Side-chain swaps in an antibody Fv against dUTP diphosphatase

The surface of dUTP diphosphatase considered here is a patch of loops and neighbouring strands, where charged, polar and hydrophobic side chains lie close together. All structures and binding effects below, however believable, come from computation and were never measured.

Target sequence: MKIKLFQKDTKLPVKSHLPDSGFDIFMPCDLKLKALQTKTVGLNIGVMIPEGHAGMLVPRSSIAEKGLLIQTSIIDPDYTGEIHLIVTNCSFKTAKIKKGDRVCSLVAYSVLNPYLEIVEEFQKTDRGAKGLGSTGK

Starting Fv: VH: EVQLVESGGGLVQPGGSLRLSCAASGFTFSDYTMHWVRQATGKGLEWVSGINTYLYTGYPDSVKGRFTISRENAKNSLYLQMNSLRAGDTAVYYCARNLSPGNSDDQSMAVWGQGTTVTVSS VL: DIQMTQSPSTLSASVGDRVTITCRASQSVDSDLAWYQQKPGKAPKLLIYKASTLESGVPSRFSGSGSGTEFTLTISSLQPDDFATYYCKQYDEGNTFGQGTKVEIK

Predicted starting complex, target first:
Amino acid sequence: MKIKLFQKDTKLPVKSHLPDSGFDIFMPCDLKLKALQTKTVGLNIGVMIPEGHAGMLVPRSSIAEKGLLIQTSIIDPDYTGEIHLIVTNCSFKTAKIKKGDRVCSLVAYSVLNPYLEIVEEFQKTDRGAKGLGSTGK
Amino acid sequence: EVQLVESGGGLVQPGGSLRLSCAASGFTFSDYTMHWVRQATGKGLEWVSGINTYLYTGYPDSVKGRFTISRENAKNSLYLQMNSLRAGDTAVYYCARNLSPGNSDDQSMAVWGQGTTVTVSS
Amino acid sequence: DIQMTQSPSTLSASVGDRVTITCRASQSVDSDLAWYQQKPGKAPKLLIYKASTLESGVPSRFSGSGSGTEFTLTISSLQPDDFATYYCKQYDEGNTFGQGTKVEIK
Repeated sequence: MKIKLFQKDTKLPVKSHLPDSGFDIFMPCDLKLKALQTKTVGLNIGVMIPEGHAGMLVPRSSIAEKGLLIQTSIIDPDYTGEIHLIVTNCSFKTAKIKKGDRVCSLVAYSVLNPYLEIVEEFQKTDRGAKGLGSTGK
Repeated sequence: EVQLVESGGGLVQPGGSLRLSCAASGFTFSDYTMHWVRQATGKGLEWVSGINTYLYTGYPDSVKGRFTISRENAKNSLYLQMNSLRAGDTAVYYCARNLSPGNSDDQSMAVWGQGTTVTVSS
Repeated sequence: DIQMTQSPSTLSASVGDRVTITCRASQSVDSDLAWYQQKPGKAPKLLIYKASTLESGVPSRFSGSGSGTEFTLTISSLQPDDFATYYCKQYDEGNTFGQGTKVEIK
């Protein structure tokens, strides 16, 4: 997968563990988030996603534990612009992310491209329309 | 008209428990951060709890572990469960709403109820 | 918890006087500071938020200034309705009120 670094000092995303599917992305600048504040921050990288695939930004547990919600983003093969982080502080405390912190992961995955067929009824299956059990315990 | 009405205050012995309620009307309750603020007679204001629209809660050290804030958005109601009460918890307890809805950075308390009195005495 | 210290604790003034109340935070709270007015037996009323923004319906004789650790509430010409207790409150890290400043008739 081809990657563009938008700044000379941009740190290259890394895999934390060999079996991992995602690349850890580093925060390119310090960020301060007041309680309930949402910010959009450019991550100084762009990627060319292979055809038949999509990219996804996924949160890290260390960021989620601070009460920070990272918006999941889809990256299509035809998008070659800068990847942006959208983050909301859901806590009652000002949150800080330092330059160089691992802030999210980029995962590339295969996707189906089906045609939609409108139907009146589905074929019967063993599960049918059954969802969660009655108690959900 | 935006309104907050507190209830559930009363006289309780030290070590006892009490549950306060706040009924909200005139606005979309689920969109706002809510708070409890108390004031002892002749004393200043003290924030005692907050709960935001993501259900995250906040407490000062003075009440952490003893007080629990909760909300029922379907009932437009805010609650404060107070356990292990002490004489120092004697105060008027106010329900308060933030100025702006959840995604704003304006976190000032702009709407207040008239308060409910809690007395902790033997 | 962030500590908020107001001065003076009590202030005597006459109608028409310029009144200044100060508030000091134990650490920087940027501009996340509000001022409240409270009259006996009543709930607090929001006057100013973000250190200097007047709430809707608040008279223009009220003004706020400051950032970081030092903040000021000013009443340019005191009116009979302004005799009350005033509180600052930081909202950068949880919420902390100052101890209050009572403005009394001289």

The prefixes H: and L: mark the antibody's heavy and light chains, and unprefixed residues belong to the target. Numbering runs sequentially along each chain and follows no antibody scheme. Each mutant was made from, and compared with, the best design so far, called the working design. At first this was the starting Fv, which could not be placed on the target with confidence.

1. The mutant H:G50L+H:N52Y underperformed in silico. Both swaps added bulk to CDR-H2, but with no reliable binding mode before or after, the loss could not be traced to either.

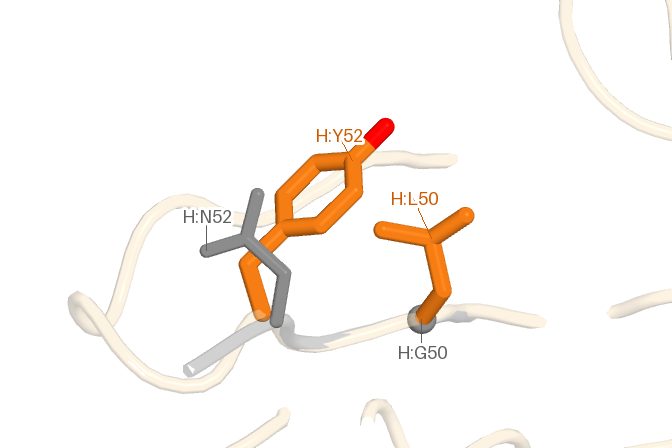
H:G50L+H:N52Y, with the old binder laid onto the new pose and no target residue close enough to draw; close-ups show old side chains in gray, new ones in orange and target residues in blue. These views use one predicted model apiece and draw its polar contacts as dashes; the text counts only contacts that most of the models share.

2. With H:G102F+L:D30S, the modelled interface deteriorated. CDR-H3 traded a flexible glycine for an aromatic ring, while CDR-L1 lost a negative charge. The placement remained uncertain, and either swap could have been responsible.

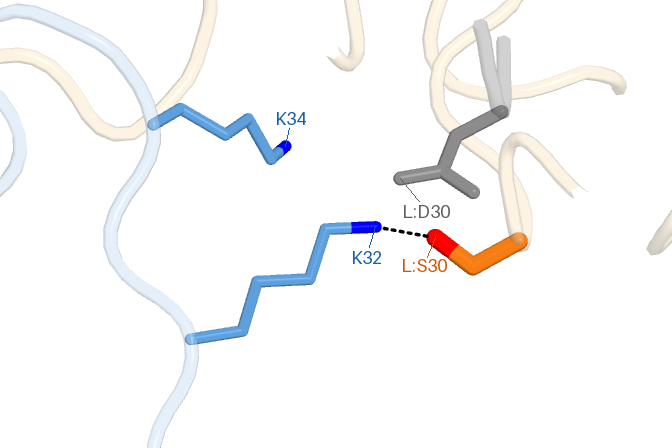
L:D30S with target Lys32 and Lys34.

3. H:Y56R underperformed the working design in silico. It replaced a CDR-H2 ring with a long, positively charged side chain. Neither version docked convincingly, so no specific contact accounted for the difference.

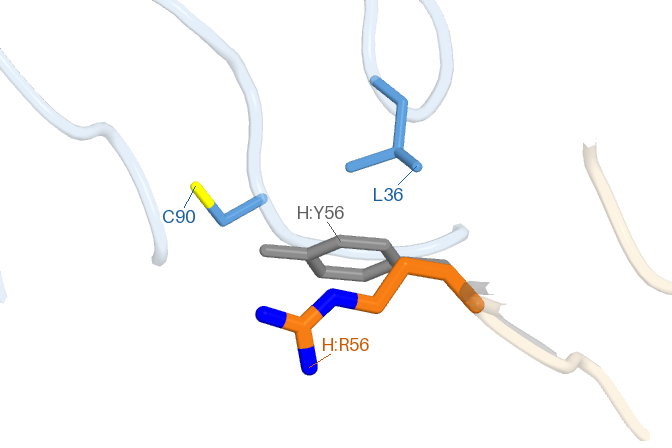
H:Y56R with target Leu36 and Cys90, the old binder laid onto the new pose.

4. After H:T33S in CDR-H1, the modelled interface deteriorated. Serine retained the hydroxyl of threonine but lacked its methyl group. That methyl may have been useful, although the unresolved pose left its role unclear.

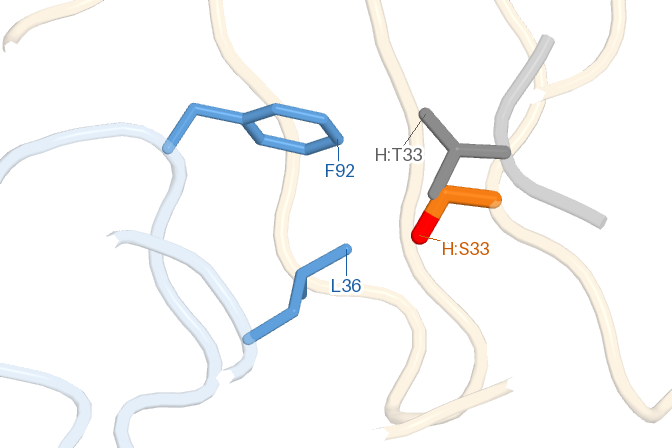
H:T33S with target Leu36 and Phe92.

5. The pair H:L55G+H:Q107N underperformed in silico. It removed a hydrophobic side chain from CDR-H2 and shortened an amide side chain in CDR-H3. No dependable contacts were available to tell the two effects apart.

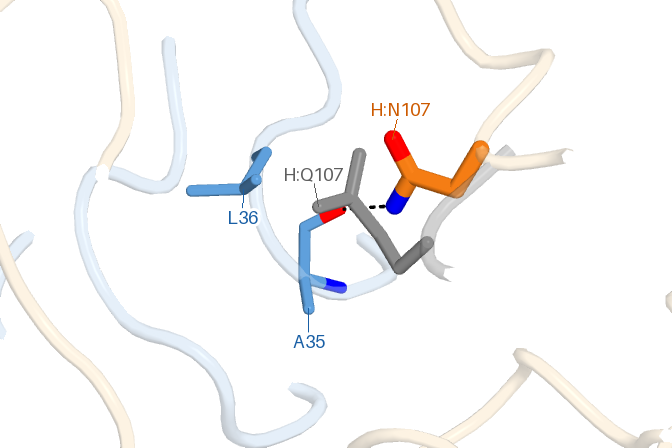
H:Q107N with target Ala35 and Leu36.

6. H:Y54I made the modelled interface deteriorate. A branched aliphatic group took the place of a flat, hydroxyl-bearing ring in CDR-H2. The complex was still too uncertain to explain why, and the starting Fv remained the working design.

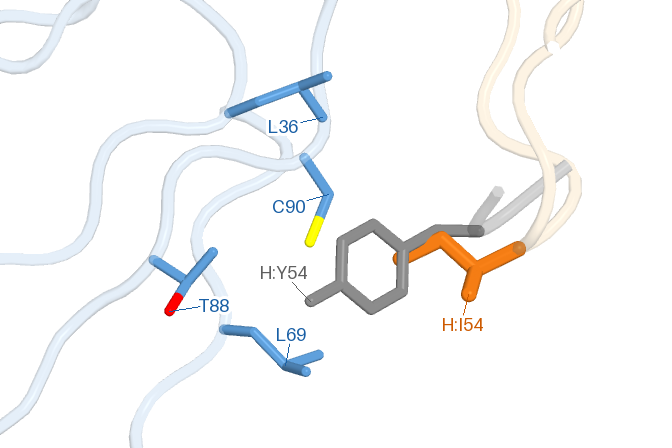
H:Y54I with target Leu36, Leu69, Thr88 and Cys90.

7. H:G102S outperformed the starting Fv in silico and became the working design. The antibody now had a credible pose, in which H:Ser102 only grazed Leu36. So light a contact hardly explained the gain. Serine allows fewer backbone conformations than glycine, so it may have helped by steadying CDR-H3.

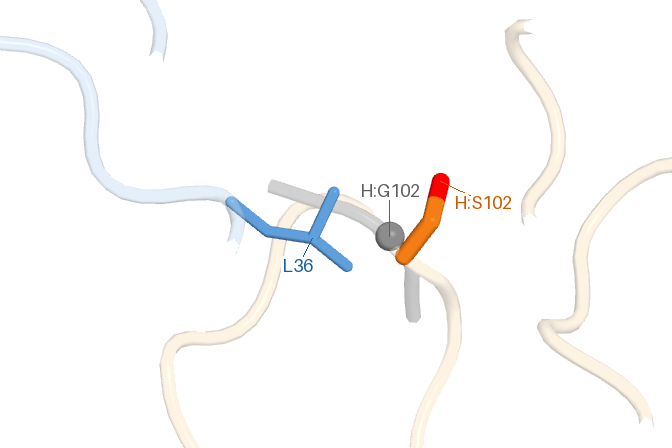
H:G102S with target Leu36.

8. Under H:S102T, the modelled interface was essentially unchanged. The faint contact with Leu36 disappeared, and threonine made no consistent target contact of its own. This suggested that touching Leu36 from here mattered little and that either small hydroxyl residue would serve. H:Ser102 was retained.

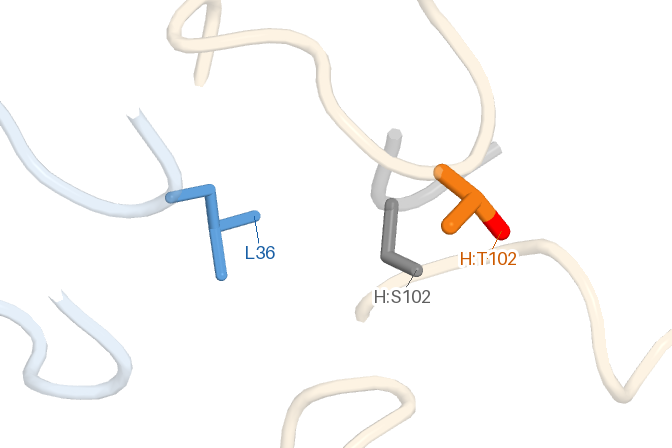
H:S102T with target Leu36.

9. H:Y56M+H:S102N underperformed by a wide margin in silico. H:Tyr56 had rested against Gly67 and Cys90, and H:Ser102 had brushed Leu36, but the mutant had no reliable pose. Flexible methionine may have been a poor substitute for a flat ring, though the asparagine could also have been to blame.

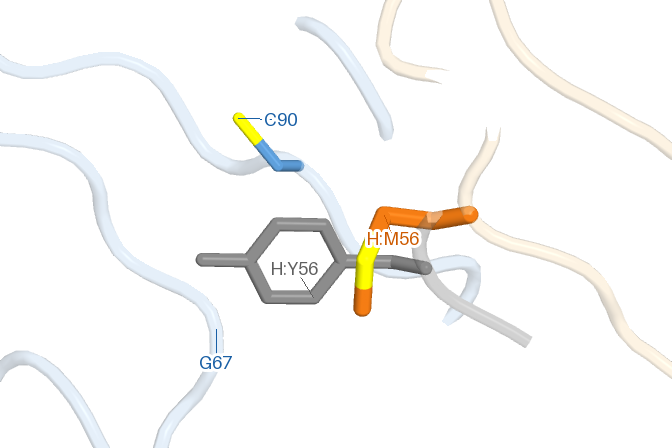
H:Y56M with target Gly67 and Cys90.

10. The modelled interface deteriorated sharply with H:N52S. H:Asn52 had packed against Leu36 and hydrogen-bonded to the backbone of Cys90. With serine, the binding mode became uncertain. The shorter side chain probably could not both reach that backbone and fill the space beside the leucine.

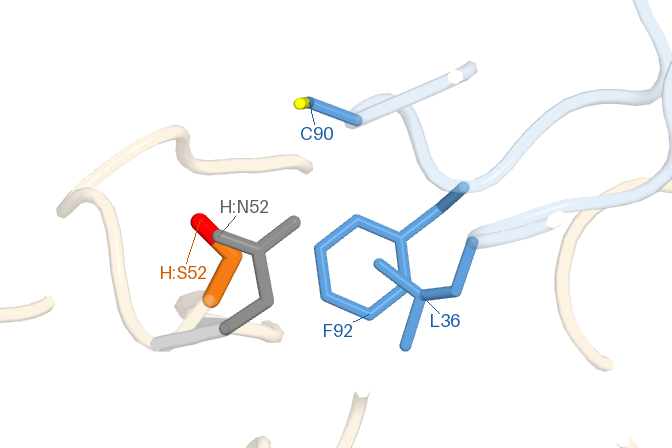
H:N52S laid onto the earlier design's pose, with target Leu36, Cys90 and Phe92.

11. H:G50N+H:Y54N greatly underperformed in silico. H:Gly50 had just reached Phe92, while H:Tyr54 had lain across Leu36, Leu69, Thr88 and Cys90. The mutant could not be placed confidently. A small amide would be expected to cover that largely nonpolar patch poorly, but crowding near Phe92 at H:50 was also possible.

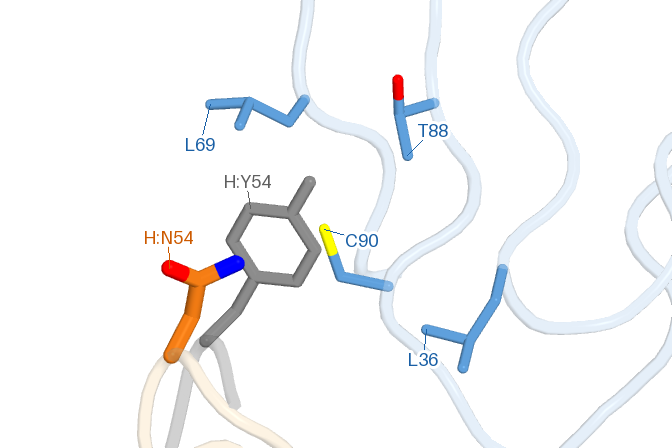
H:Y54N laid onto the earlier design's pose, with target Leu36, Leu69, Thr88 and Cys90.

12. L:D92L in CDR-L3 performed about as well as the working design in silico. L:Asp92 had formed a salt bridge with Lys34 and several hydrogen bonds with Thr94. Leucine packed against Lys34 instead and kept one backbone hydrogen bond to Thr94. Contact with the lysine's hydrocarbon stem may have offset the lost polar interactions. The swap was not carried forward.

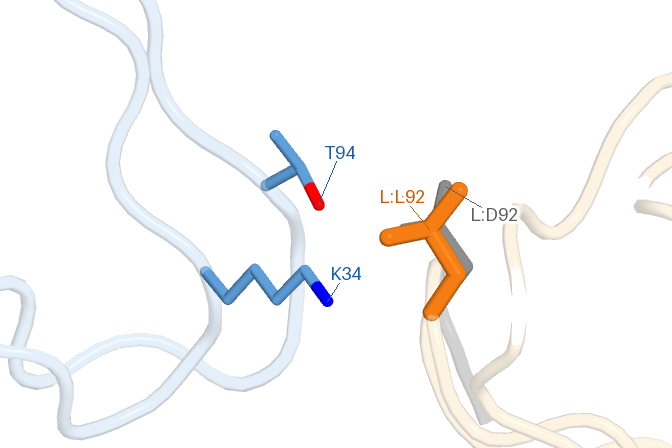
L:D92L with target Lys34 and Thr94.

13. With H:T33W+H:S102W, the modelled interface deteriorated severely. H:Thr33 had sat against Phe92 and H:Ser102 at the edge of Leu36, whereas the mutant lacked a trustworthy pose. Tryptophan may have been too large for one or both sites, but the pair could not show which.

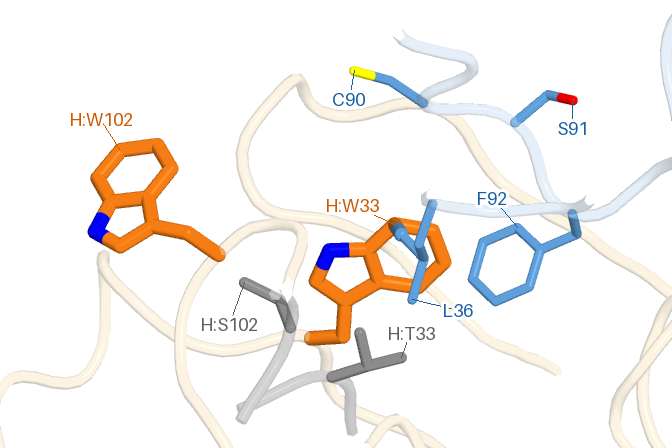
H:T33W+H:S102W with target Leu36, Cys90, Ser91 and Phe92.

14. H:Y56K underperformed heavily in silico. The tyrosine had packed against Gly67 and Cys90, and with lysine the pose was no longer dependable. Together with the arginine and methionine mutants, this suggested that a rigid ring suited this shallow contact better than a long, flexible chain.

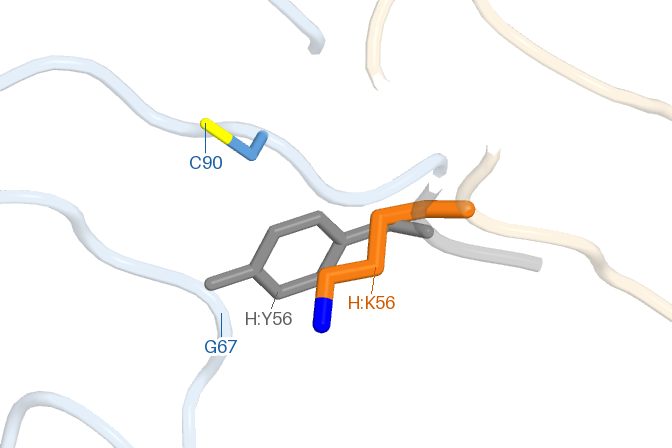
H:Y56K with target Gly67 and Cys90.

15. The modelled interface improved with H:G58D+L:G94A, and both swaps entered the working design. H:Gly58 had scarcely met Phe92, whereas H:Asp58 packed against it. L:Ala94 preserved the glycine's backbone-to-backbone hydrogen bond with that same residue. Fuller packing around the ring or a stiffer CDR-L3 could have contributed, but neither swap was tested alone.

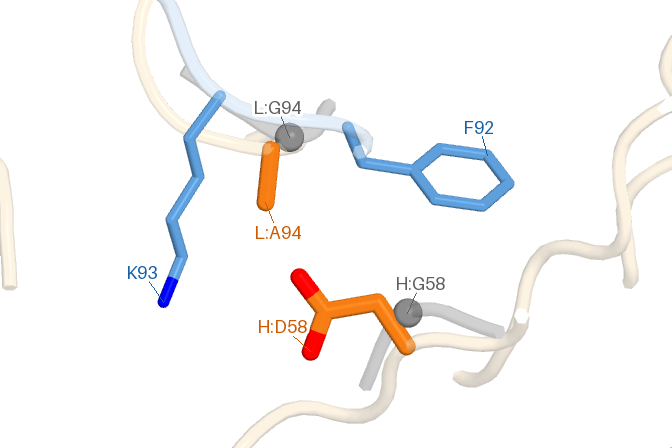
H:G58D+L:G94A with target Phe92 and Lys93.

16. L:E93Q outperformed the working design in silico and was adopted. Like the glutamate, L:Gln93 packed against Lys93, and it added a hydrogen bond to the backbone of Thr94. An amide can donate such a bond where a charged carboxylate cannot, which plausibly explained the gain. Elsewhere, H:Tyr56 lost its contact with Gly67.

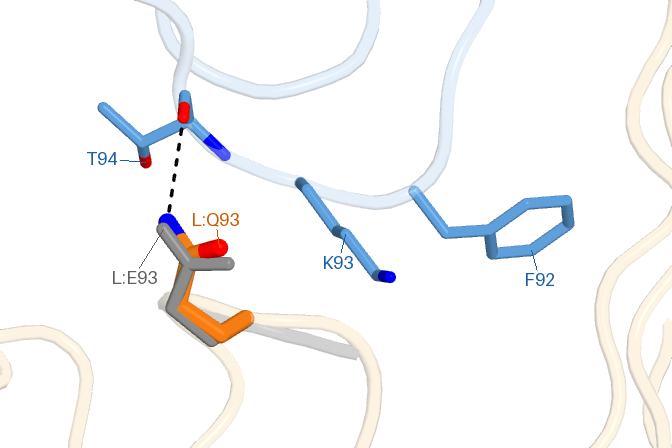
L:E93Q with target Phe92, Lys93 and Thr94.

17. H:N52D caused a large deterioration in the modelled interface. H:Asn52 had packed against Leu36 and Phe92 while hydrogen-bonding to the Cys90 backbone, and the mutant had no convincing pose. Aspartate is nearly the same shape, but it lacks the amide donor and would bring a charge into nonpolar surroundings. As with serine, the likely problem was failure to reproduce both the packing and the hydrogen bond.

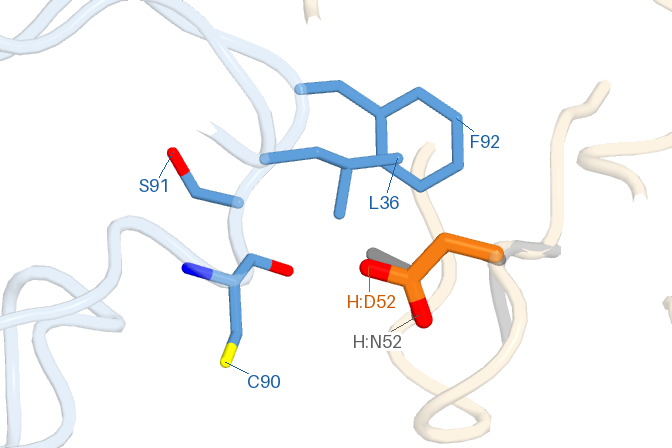
H:N52D laid onto the earlier design's pose, with target Leu36, Cys90, Ser91 and Phe92.

The best design overall was mutant 16, carrying H:G102S+H:G58D+L:G94A+L:E93Q. It far outperformed the starting Fv in silico, although its predicted interface reached only moderate confidence.

Final Fv: VH: EVQLVESGGGLVQPGGSLRLSCAASGFTFSDYTMHWVRQATGKGLEWVSGINTYLYTDYPDSVKGRFTISRENAKNSLYLQMNSLRAGDTAVYYCARNLSPSNSDDQSMAVWGQGTTVTVSS VL: DIQMTQSPSTLSASVGDRVTITCRASQSVDSDLAWYQQKPGKAPKLLIYKASTLESGVPSRFSGSGSGTEFTLTISSLQPDDFATYYCKQYDQANTFGQGTKVEIK

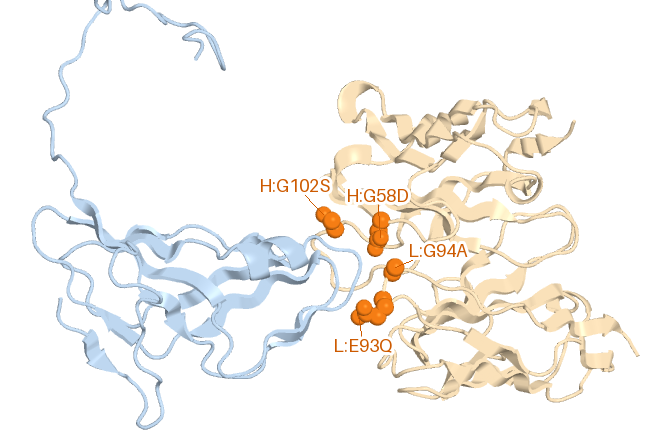
The whole final complex, with the target in pale blue, the binder in pale orange and side chains that differ from the start as orange spheres.

For this target, the predictions favored close packing around Leu36 and Phe92, supported by hydrogen bonds to the target's backbone. H:Thr33, H:His35, H:Asn52 and H:Asp58 surrounded Phe92, while H:Asn52, H:Tyr54 and H:Gln107 met Leu36. The clearest preferences were for a neutral amide at H:52, bonded to the Cys90 backbone, and for tyrosines at H:54 and H:56, both packed against Cys90. At H:102, a small hydroxyl residue was preferred to glycine despite making little direct contact.

On the light chain, the favored design set acids against lysines: L:Asp30 paired with Lys32 and Lys34, and L:Asp32 and L:Asp92 with Lys34, although leucine served about equally well at L:92. CDR-L3 hydrogen-bonded along the target from Phe92 to Thr94, with glutamine preferred to glutamate at L:93 and alanine accommodated at L:94.

The predictions argued against shortening or charging H:52, replacing either tyrosine with the non-aromatic residues tried, and trimming H:Thr33 to serine. Larger residues at H:33 and H:50, and aromatic ones at H:102, also looked unfavorable, but that evidence came only from paired swaps.